The target is an SCP domain-containing protein from Sorangium cellulosum: MGGASTGGEPAGGSSESAGTASGGASAGAGGANGGAGGASGGAGGASGGTGGGGACVKNLACKLDPPPSTGDLAQDCVDRINQFLTQCACLPALKRREDGEACANEMAKYDAEHNMAHAGIRAKICEPGGSQNSCPGYSSNKQVIGLCMQQMWDEGPPPTADCTGDCYEMYGHFINMTDDSVTQVACGFYTTSSGKVWAVQNFTR

The starting nanobody, numbered sequentially along its chain, is: QVQLQESGGGLVQAGGSLRLSCAASGSVSIGGKVTWYRQAPGKQREWVATMNPKGKTLYASSVEGRFTLSRDNAKNTVYLQMNSLKPEDTAVYYCNLRNGAGEYWGQGTQVTVSS

Co-folded model of the target and the binder:
């Protein structure tokens, strides 16, 4: 399938593409119930693990500076997702899926070469294992981690738990990050010769 | 200092119309995600409608077909046109804006629909 989409919308600072349809992620965000962004903290939201969950206060409208870089982009990407999940949503952290990173890097490269988000996953150039989020053509690694991923988080929460079709198109990056069936993420990066950074996050069960 | 302000509420008979405005002021841009909520006395705050930065819209099933969002970037304002109003639409309506600079809430505007 030459499954190129013409979805290469605006460049320059926002992720306009959702990792739609691939992997069949469903919205796990009960937080869409009530739809209110008026985040008066619902104390006691159920968190996944023992060990720390009782202290977390859900605030899905959070704006967070990224954690300090580890020097490893894939780890920085996983850390950023887990920052939102554990600090804002009171959800369990995702495990870094190292054996998926080669595929994620190849997808980022393929997307950059075709100037189109999700081109690699549509062309099935490797097996991503699930749904995908994409940061197409950002000005730096720092802009991917800081800006793109905050913009993805800012989409949500969806207003209903059953968010498909047009709803998924609006909230899909947040839905993919918060999908309760997802336990792992593989991040991939590619920097073009002009210095633009393409990134993907492949979520798996 | 008010950075996001709703207006246009009031008393209207069932079947009537109102247009609510959500105006951003100062350096705050309306160009983000704008969400309307409403809250009736004794009830939880309820999602009404959302417009994303690209201008796509979604509506709660209870208002779809009757309410319409639009954005005027030149006036830095989002409008919620409310037609065919019902007593069940009586509530305080709140505008929420999330953009690159942060999250903003208006103070709310009362809509009362008499039978």
């Amino acid at each position: 399938m030459g499954g190129a989409s013409t979805g290469g919308e605006p460049a320059g600072g926002s992720s306009e593409s959702a990792g739609t349809a691939s992997g069949g992620a469903s919205a796990g965000a009960g937080g869409a119930n009530g739809g209110a962004g008026g985040a008066s903290g619902g104390a006691g939201g159920a968190s996944g693990g023992t060990g720390g969950g009782g202290a977390c206060v859900k605030n899905l409208a959070c704006k967070l500076d990224p954690p300090p870089s580890t020097g490893d982009l894939a780890q920085d990407c996983v850390d950023r997702i887990n920052q939102f999940l554990t600090q804002c949503a009171c959800l369990p952290a995702l495990k870094r899926r190292e054996d998926g990173e080669a595929c994620a890097n190849e997808m980022a490269k393929y997307d950059a070469e075709h100037n189109m988000a999700h081109a690699g996953i549509r062309a099935k150039i490797c097996e991503p294992g699930g749904s995908q989020n994409s940061c197409p053509g950002y000005s730096s690694n720092k802009q991917v981690i800081g800006l793109c991923m905050q913009q993805m988080w800012d989409e949500g929460p969806p207003p209903t738990a059953d968010c498909t079709g047009d709803c998924y198109e609006m909230y899909g990056h947040f839905i993919n990050m918060t999908d309760d069936s997802v336990t792992q993420v593989a991040c991939g990066f590619y920097t073009t010769s002009s210095g633009k950074v393409w990134a993907v996050q492949n979520f798996t069960r | 200092q008010v950075q996001l302000q709703e207006s246009g509420g009031g008393l209207v008979q069932a079947g009537g119309s109102l247009r609510l405005s959500c105006a951003a002021s100062g350096s705050v841009s309306i160009g983000g995600k704008v969400t309307w909520y409403r809250q009736a006395p004794g009830k939880q705050r309820e999602w009404v409608a959302t417009m994303n930065p690209k201008g796509k819209t979604l509506y709660a099933s209870s208002v779809e077909g009757r309410f319409t969002l639009s954005r005027d970037n030149a006036k830095n304002t989002v409008y919620l046109q409310m037609n065919s109003l019902k007593p069940e639409d009586t509530a305080v309506y709140y505008c929420n804006l999330r953009n690159g600079a942060g999250e903003y809430w208006g103070q709310g505007t009362q809509v009362t629909v008499s039978s």

All structures and binding outcomes here come from a model's predictions, and none has been measured experimentally.

The first variant combines Asn52→Glu, Lys54→Glu and Leu58→Val in CDR2. Asn52 rests on the target's Met170, Leu58 covers its Asp166, Cys167 and Met170, and Lys54 has no steady partner. Predicted affinity decreases sharply, and the model cannot place the binder reliably. Added negative charge near an acidic helix could be responsible, as could the shorter valine.

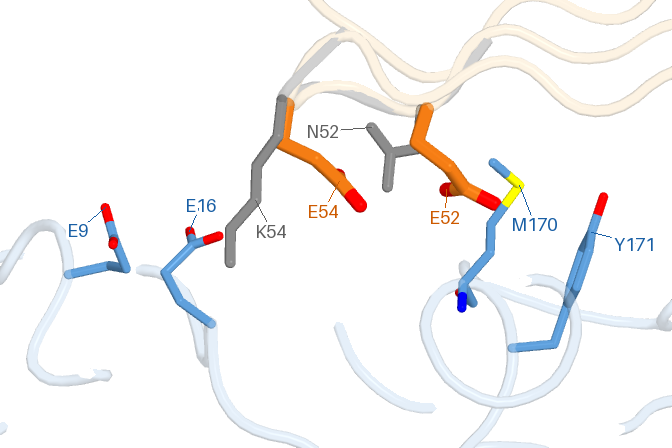
Lys54→Glu and Asn52→Glu with target Glu9, Glu16, Met170 and Tyr171, showing old side chains in gray, new ones in orange and target residues in blue. In every panel, a dashed line is a polar contact in that particular model; the description keeps to bonds found in a majority of the models.

The next pairs Asn52→Phe, at the contact with target Met170, with Glu103→Trp, where CDR3 leans on target Ala61. It ranks far lower, with no dependable pose. Either ring may be too bulky for its site.

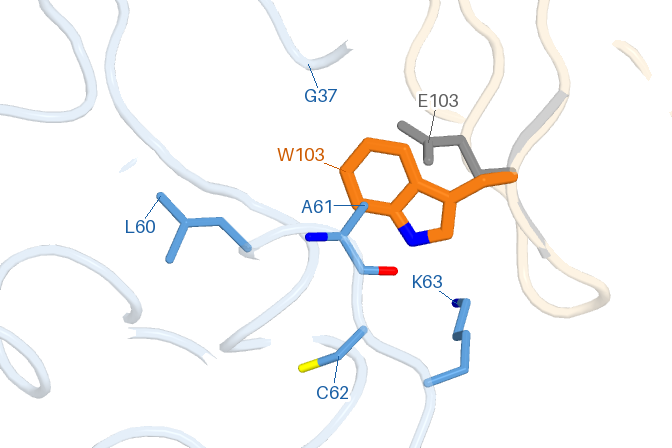
Glu103→Trp overlaid on the parent pose, with target Leu60, Ala61 and Lys63.

Thr57→Tyr changes a CDR2 residue that only grazes target Met170. The predicted effect is strongly negative, and no clear binding mode emerges. So slight an original contact does not explain the loss.

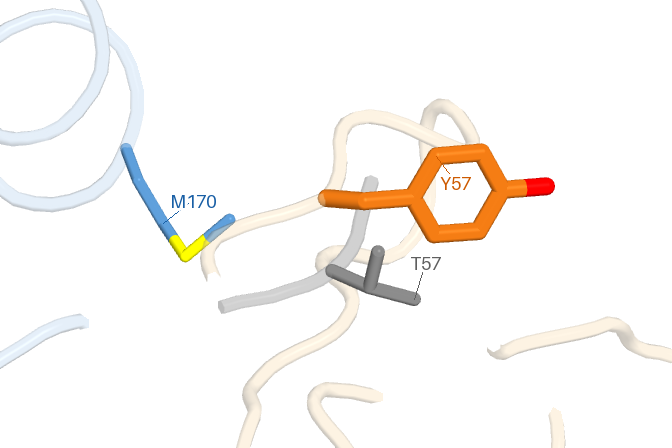
Thr57→Tyr beside target Met170.

Arg98→Thr replaces a CDR3 side chain that hydrogen-bonds to the target backbone at Leu60 and Gly156, lies against Ala61 and forms a salt bridge with Asp154. The variant comes out far behind in the prediction, its placement uncertain. The starting pose probably relies on these contacts, which threonine is too short to reproduce.

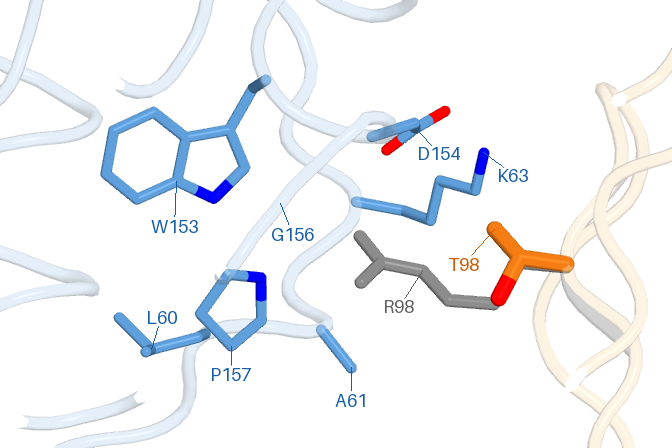
Arg98→Thr overlaid on the parent pose, with target Leu60, Ala61, Asp154 and Gly156.

Lys33→Met, Thr57→Tyr and Gly100→Pro come together. In CDR1, Lys33 hydrogen-bonds to the target backbone at Asp154, Glu155 and Gly156, while Thr57 and Gly100 merely brush target Met170 and Lys63, respectively. Predicted affinity increases greatly, and this becomes the parent sequence.

The pose shifts: Met33 settles against target Glu155, Met170 and Tyr171, and Pro100 against Leu147 and Gln151, while Tyr57 stays peripheral. The binder's Thr50 and Leu58 lose their packing on Met170, and its Trp105 leaves target Gly37. Methionine offers a flexible nonpolar surface, and proline may stiffen CDR3 as well as pack. Both are plausible contributors, but neither is tested alone.

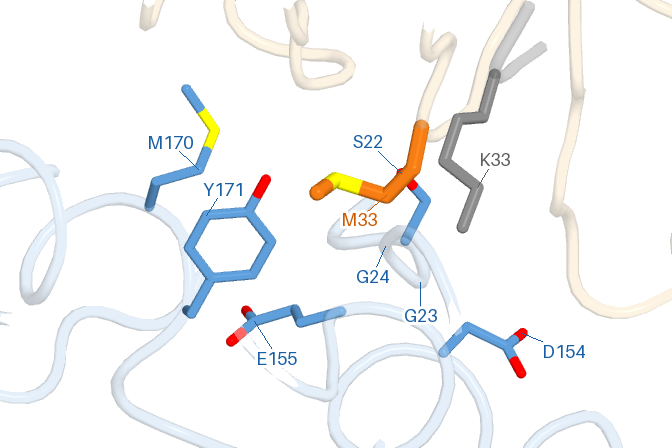
Lys33→Met with target Asp154, Glu155, Met170 and Tyr171.

Lys56→Glu alters the CDR2 partner in a salt bridge with target Glu169, and Gly102→Asp alters a CDR3 residue skimming target Lys63. Together they rank much lower in the prediction, without a settled pose. Turning the salt bridge into a repulsion is a likely cause, though the loop may also miss its glycine.

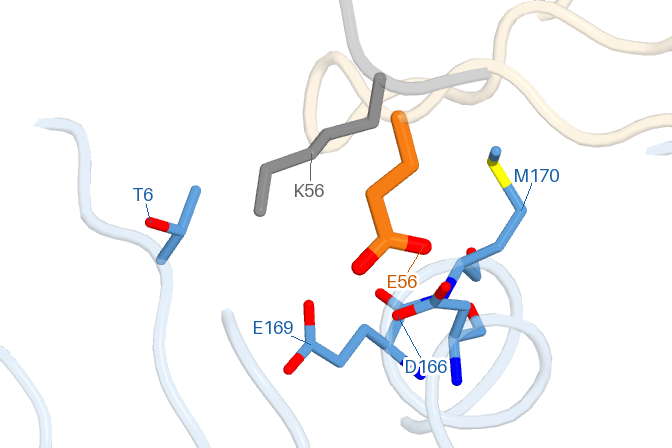
Lys56→Glu overlaid on the parent pose, with target Asp166, Glu169 and Met170.

Leu58→Arg swaps the side chain lying on target Asp166 and Cys167. Predicted affinity decreases steeply, and the docking becomes unreliable. Despite the nearby acid, this spot seems to prefer leucine's compact nonpolar surface to a long, charged chain.

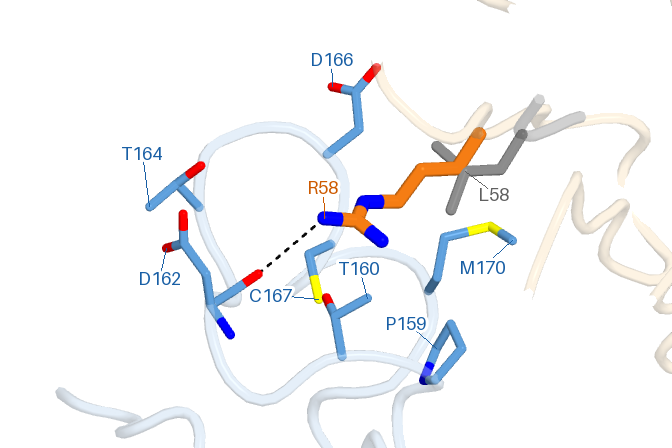
Leu58→Arg with target Pro159, Asp166, Cys167 and Met170.

Tyr57→Trp enlarges the ring at the fringe of target Met170. The variant ranks about level, and the parent sequence stays. The pose moves, but tryptophan makes just as little contact, so its extra surface apparently goes unused.

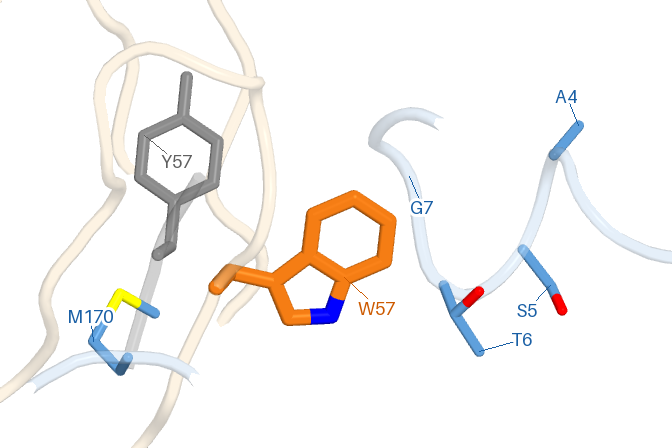
Tyr57→Trp with target Met170 and Ala4 through Gly7.

Tyr57→Thr returns the starting residue to that same marginal contact. The predicted effect is positive, and this is the new parent sequence. Thr57 still hardly reaches the target, but the pose adjusts and binder Lys56 gains a salt bridge with target Asp166. The benefit may be indirect, since β-branched threonine suits a strand. Tyrosine was evidently not needed for the earlier gain.

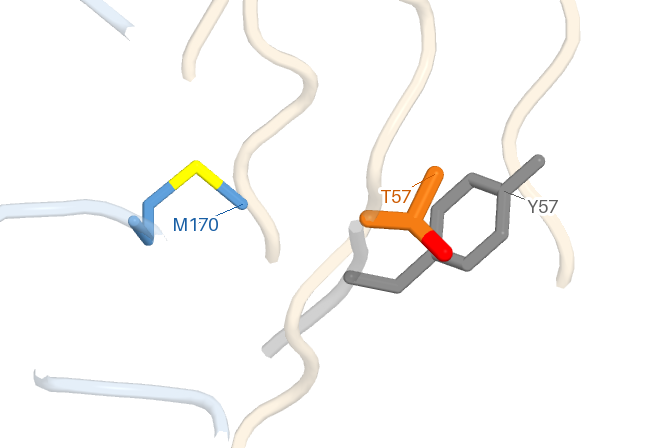
Tyr57→Thr beside target Met170.

The next variant carries Lys54→Trp, Leu58→Asn and Arg98→Lys. Lys54 has no stable contact, Leu58 covers target Asp166 and Cys167, and Arg98 now just rests on target Ala61. It falls far behind in the prediction, with no trustworthy pose. Losing leucine's packing would fit the other results at position 58, but the three swaps cannot be separated.

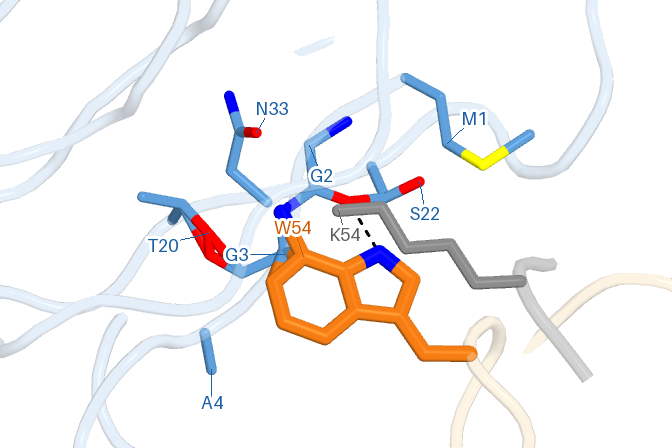
Lys54→Trp with target Met1 through Ala4, Thr20, Ser22 and Asn33.

Asn96→Arg and Arg98→Ser change two CDR3 residues, the first without a steady partner and the second lying on target Ala61. Predicted affinity increases, and both swaps enter the parent sequence.

Ser98 hydrogen-bonds to target Lys63, while Arg96 only grazes Ala61. In the shifted pose, Pro100 also reaches target Gln150, and Lys56 stops packing on target Glu169. A small hydroxyl residue may work here, where threonine earlier did not, because Arg98 had already lost its polar contacts and Met33 and Pro100 now provide support. The accompanying Arg96 may also contribute.

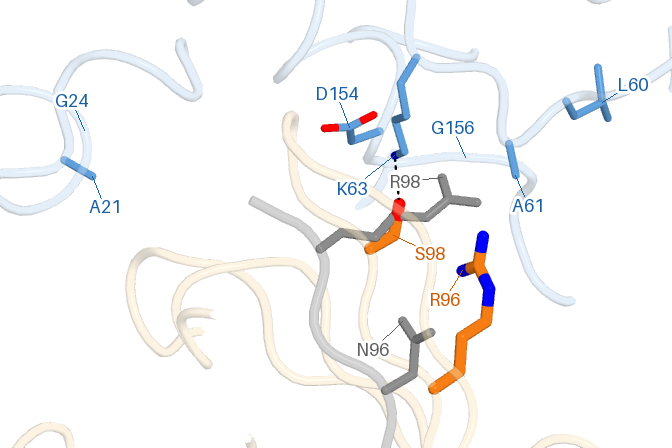
Arg98→Ser and Asn96→Arg with target Leu60, Ala61, Lys63 and Asp154.

Met33→His, Ser98→Gln and Asn99→Ile touch two parts of the interface. Met33 sits on target Glu155, Met170 and Tyr171, while Ser98 and the Asn99 backbone hydrogen-bond to target Lys63. The predicted effect is large and negative.

The binder adopts a different pose. His33 bonds to the target backbone at Asp154 and Gly156 and lies against Glu155 and Gly156, Gln98 meets Pro157, and Ile99 skims Asn59 and Ala61. These contacts seem poor compensation for the lost nonpolar packing and the bonds to Lys63.

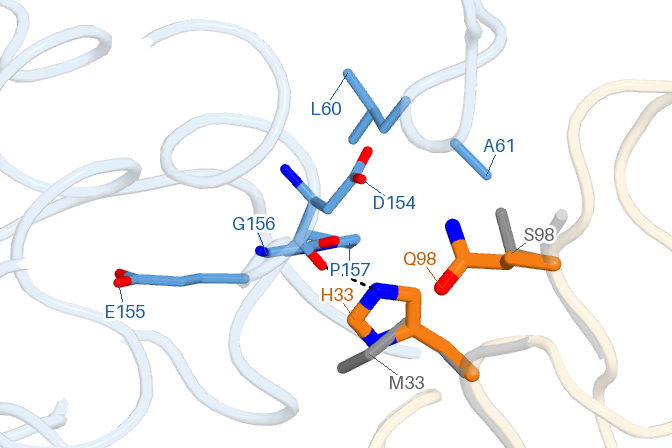
Met33→His and Ser98→Gln, with the parent overlaid on the new pose near target Asp154 through Pro157.

Arg96→Glu reverses a charge at the edge of target Ala61, and Asn99→Gly removes the side chain of a residue whose backbone binds target Lys63. The pair ranks far lower in the prediction. Gly99 keeps the backbone bond, but Glu96 finds no steady partner. As the pose shifts, Lys56 regains target Glu169 and Pro100 loses target Gln150 and Gln151. Glycine may loosen the loop, or glutamate may be unwelcome facing this acidic surface.

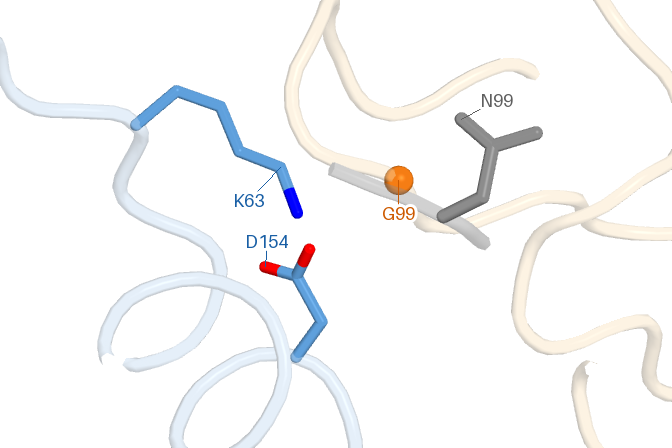
Asn99→Gly with target Lys63 and Asp154.

Thr57→Ser trims the residue bordering target Met170, and Pro100→Leu replaces the ring seated on target Leu147, Gln150 and Gln151. Predicted affinity decreases substantially. Ser57 remains marginal, and in a shifted pose Leu100 keeps Leu147 and Gln150 but misses Gln151. Proline's shape and rigidity may matter more than hydrophobicity alone, although the serine could share the cost.

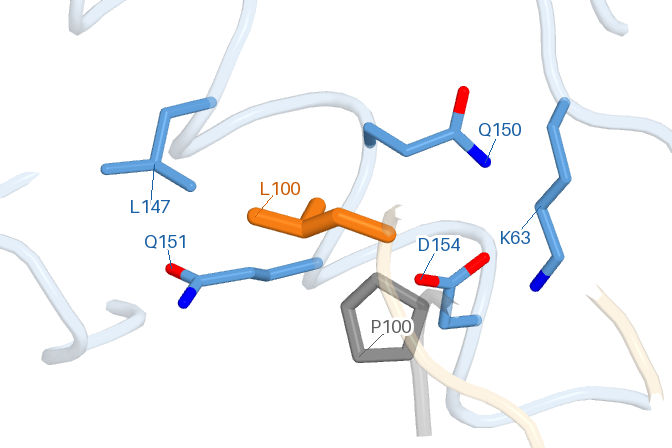
Pro100→Leu with target Leu147, Gln150 and Gln151.

Asn52→Leu, Asn99→Asp and Pro100→Arg change the residues that meet target Met170, Lys63 and the Leu147 patch, respectively. The variant comes out far behind in the prediction and cannot be placed with confidence. Losing proline and replacing Asn52 both echo earlier setbacks, but no swap is isolated.

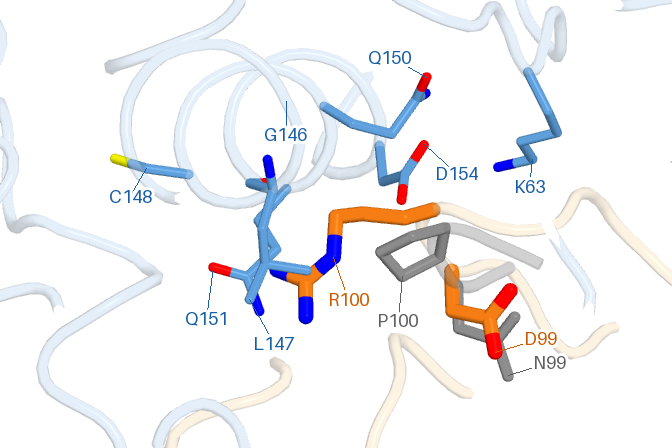
Pro100→Arg and Asn99→Asp overlaid on the parent pose, with target Lys63, Leu147, Gln150 and Gln151.

The best design carries Lys33→Met, Asn96→Arg, Arg98→Ser and Gly100→Pro, and ranks far higher than the start, with a confidently predicted interface. Its sequence is: QVQLQESGGGLVQAGGSLRLSCAASGSVSIGGMVTWYRQAPGKQREWVATMNPKGKTLYASSVEGRFTLSRDNAKNTVYLQMNSLKPEDTAVYYCRLSNPAGEYWGQGTQVTVSS

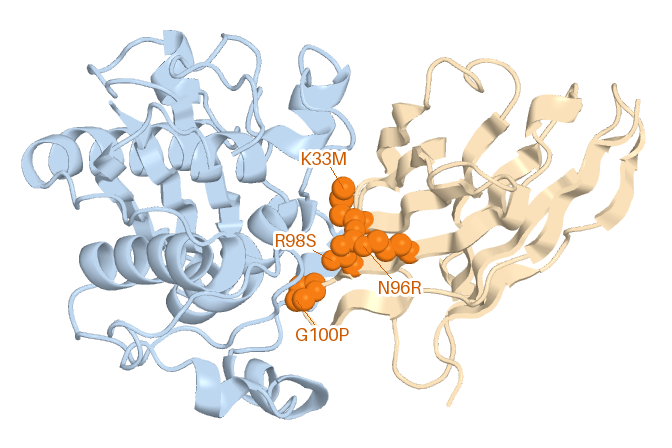
The final complex, with the target pale blue, the binder pale orange and side chains that differ from the start as orange spheres.

The predictions favor a binder that covers the target's Met170 and Tyr171 with modestly sized side chains. Met33 packs on both, Thr50 does likewise and hydrogen-bonds to Tyr171, and Asn52 and Lys56 flank Met170. Nearby, nonpolar Leu58 covers target Asp166 and Cys167, and framework Trp47 covers target Pro159. In CDR3, the preferred arrangement is a rigid Pro100 against target Leu147, Gln150 and Gln151, with a small polar Ser98 and the Asn99 backbone bonding to target Lys63. Arg96 accompanies the serine, and Glu103 rests on target Ala61.

The predictions argue against a long, charged residue at binder position 58 and against aromatic rings in place of Thr57. They also disfavor added acidic residues in CDR2 or CDR3 and replacements of Met33, Asn52, Asn99 or Pro100, though that evidence comes entirely from combined swaps.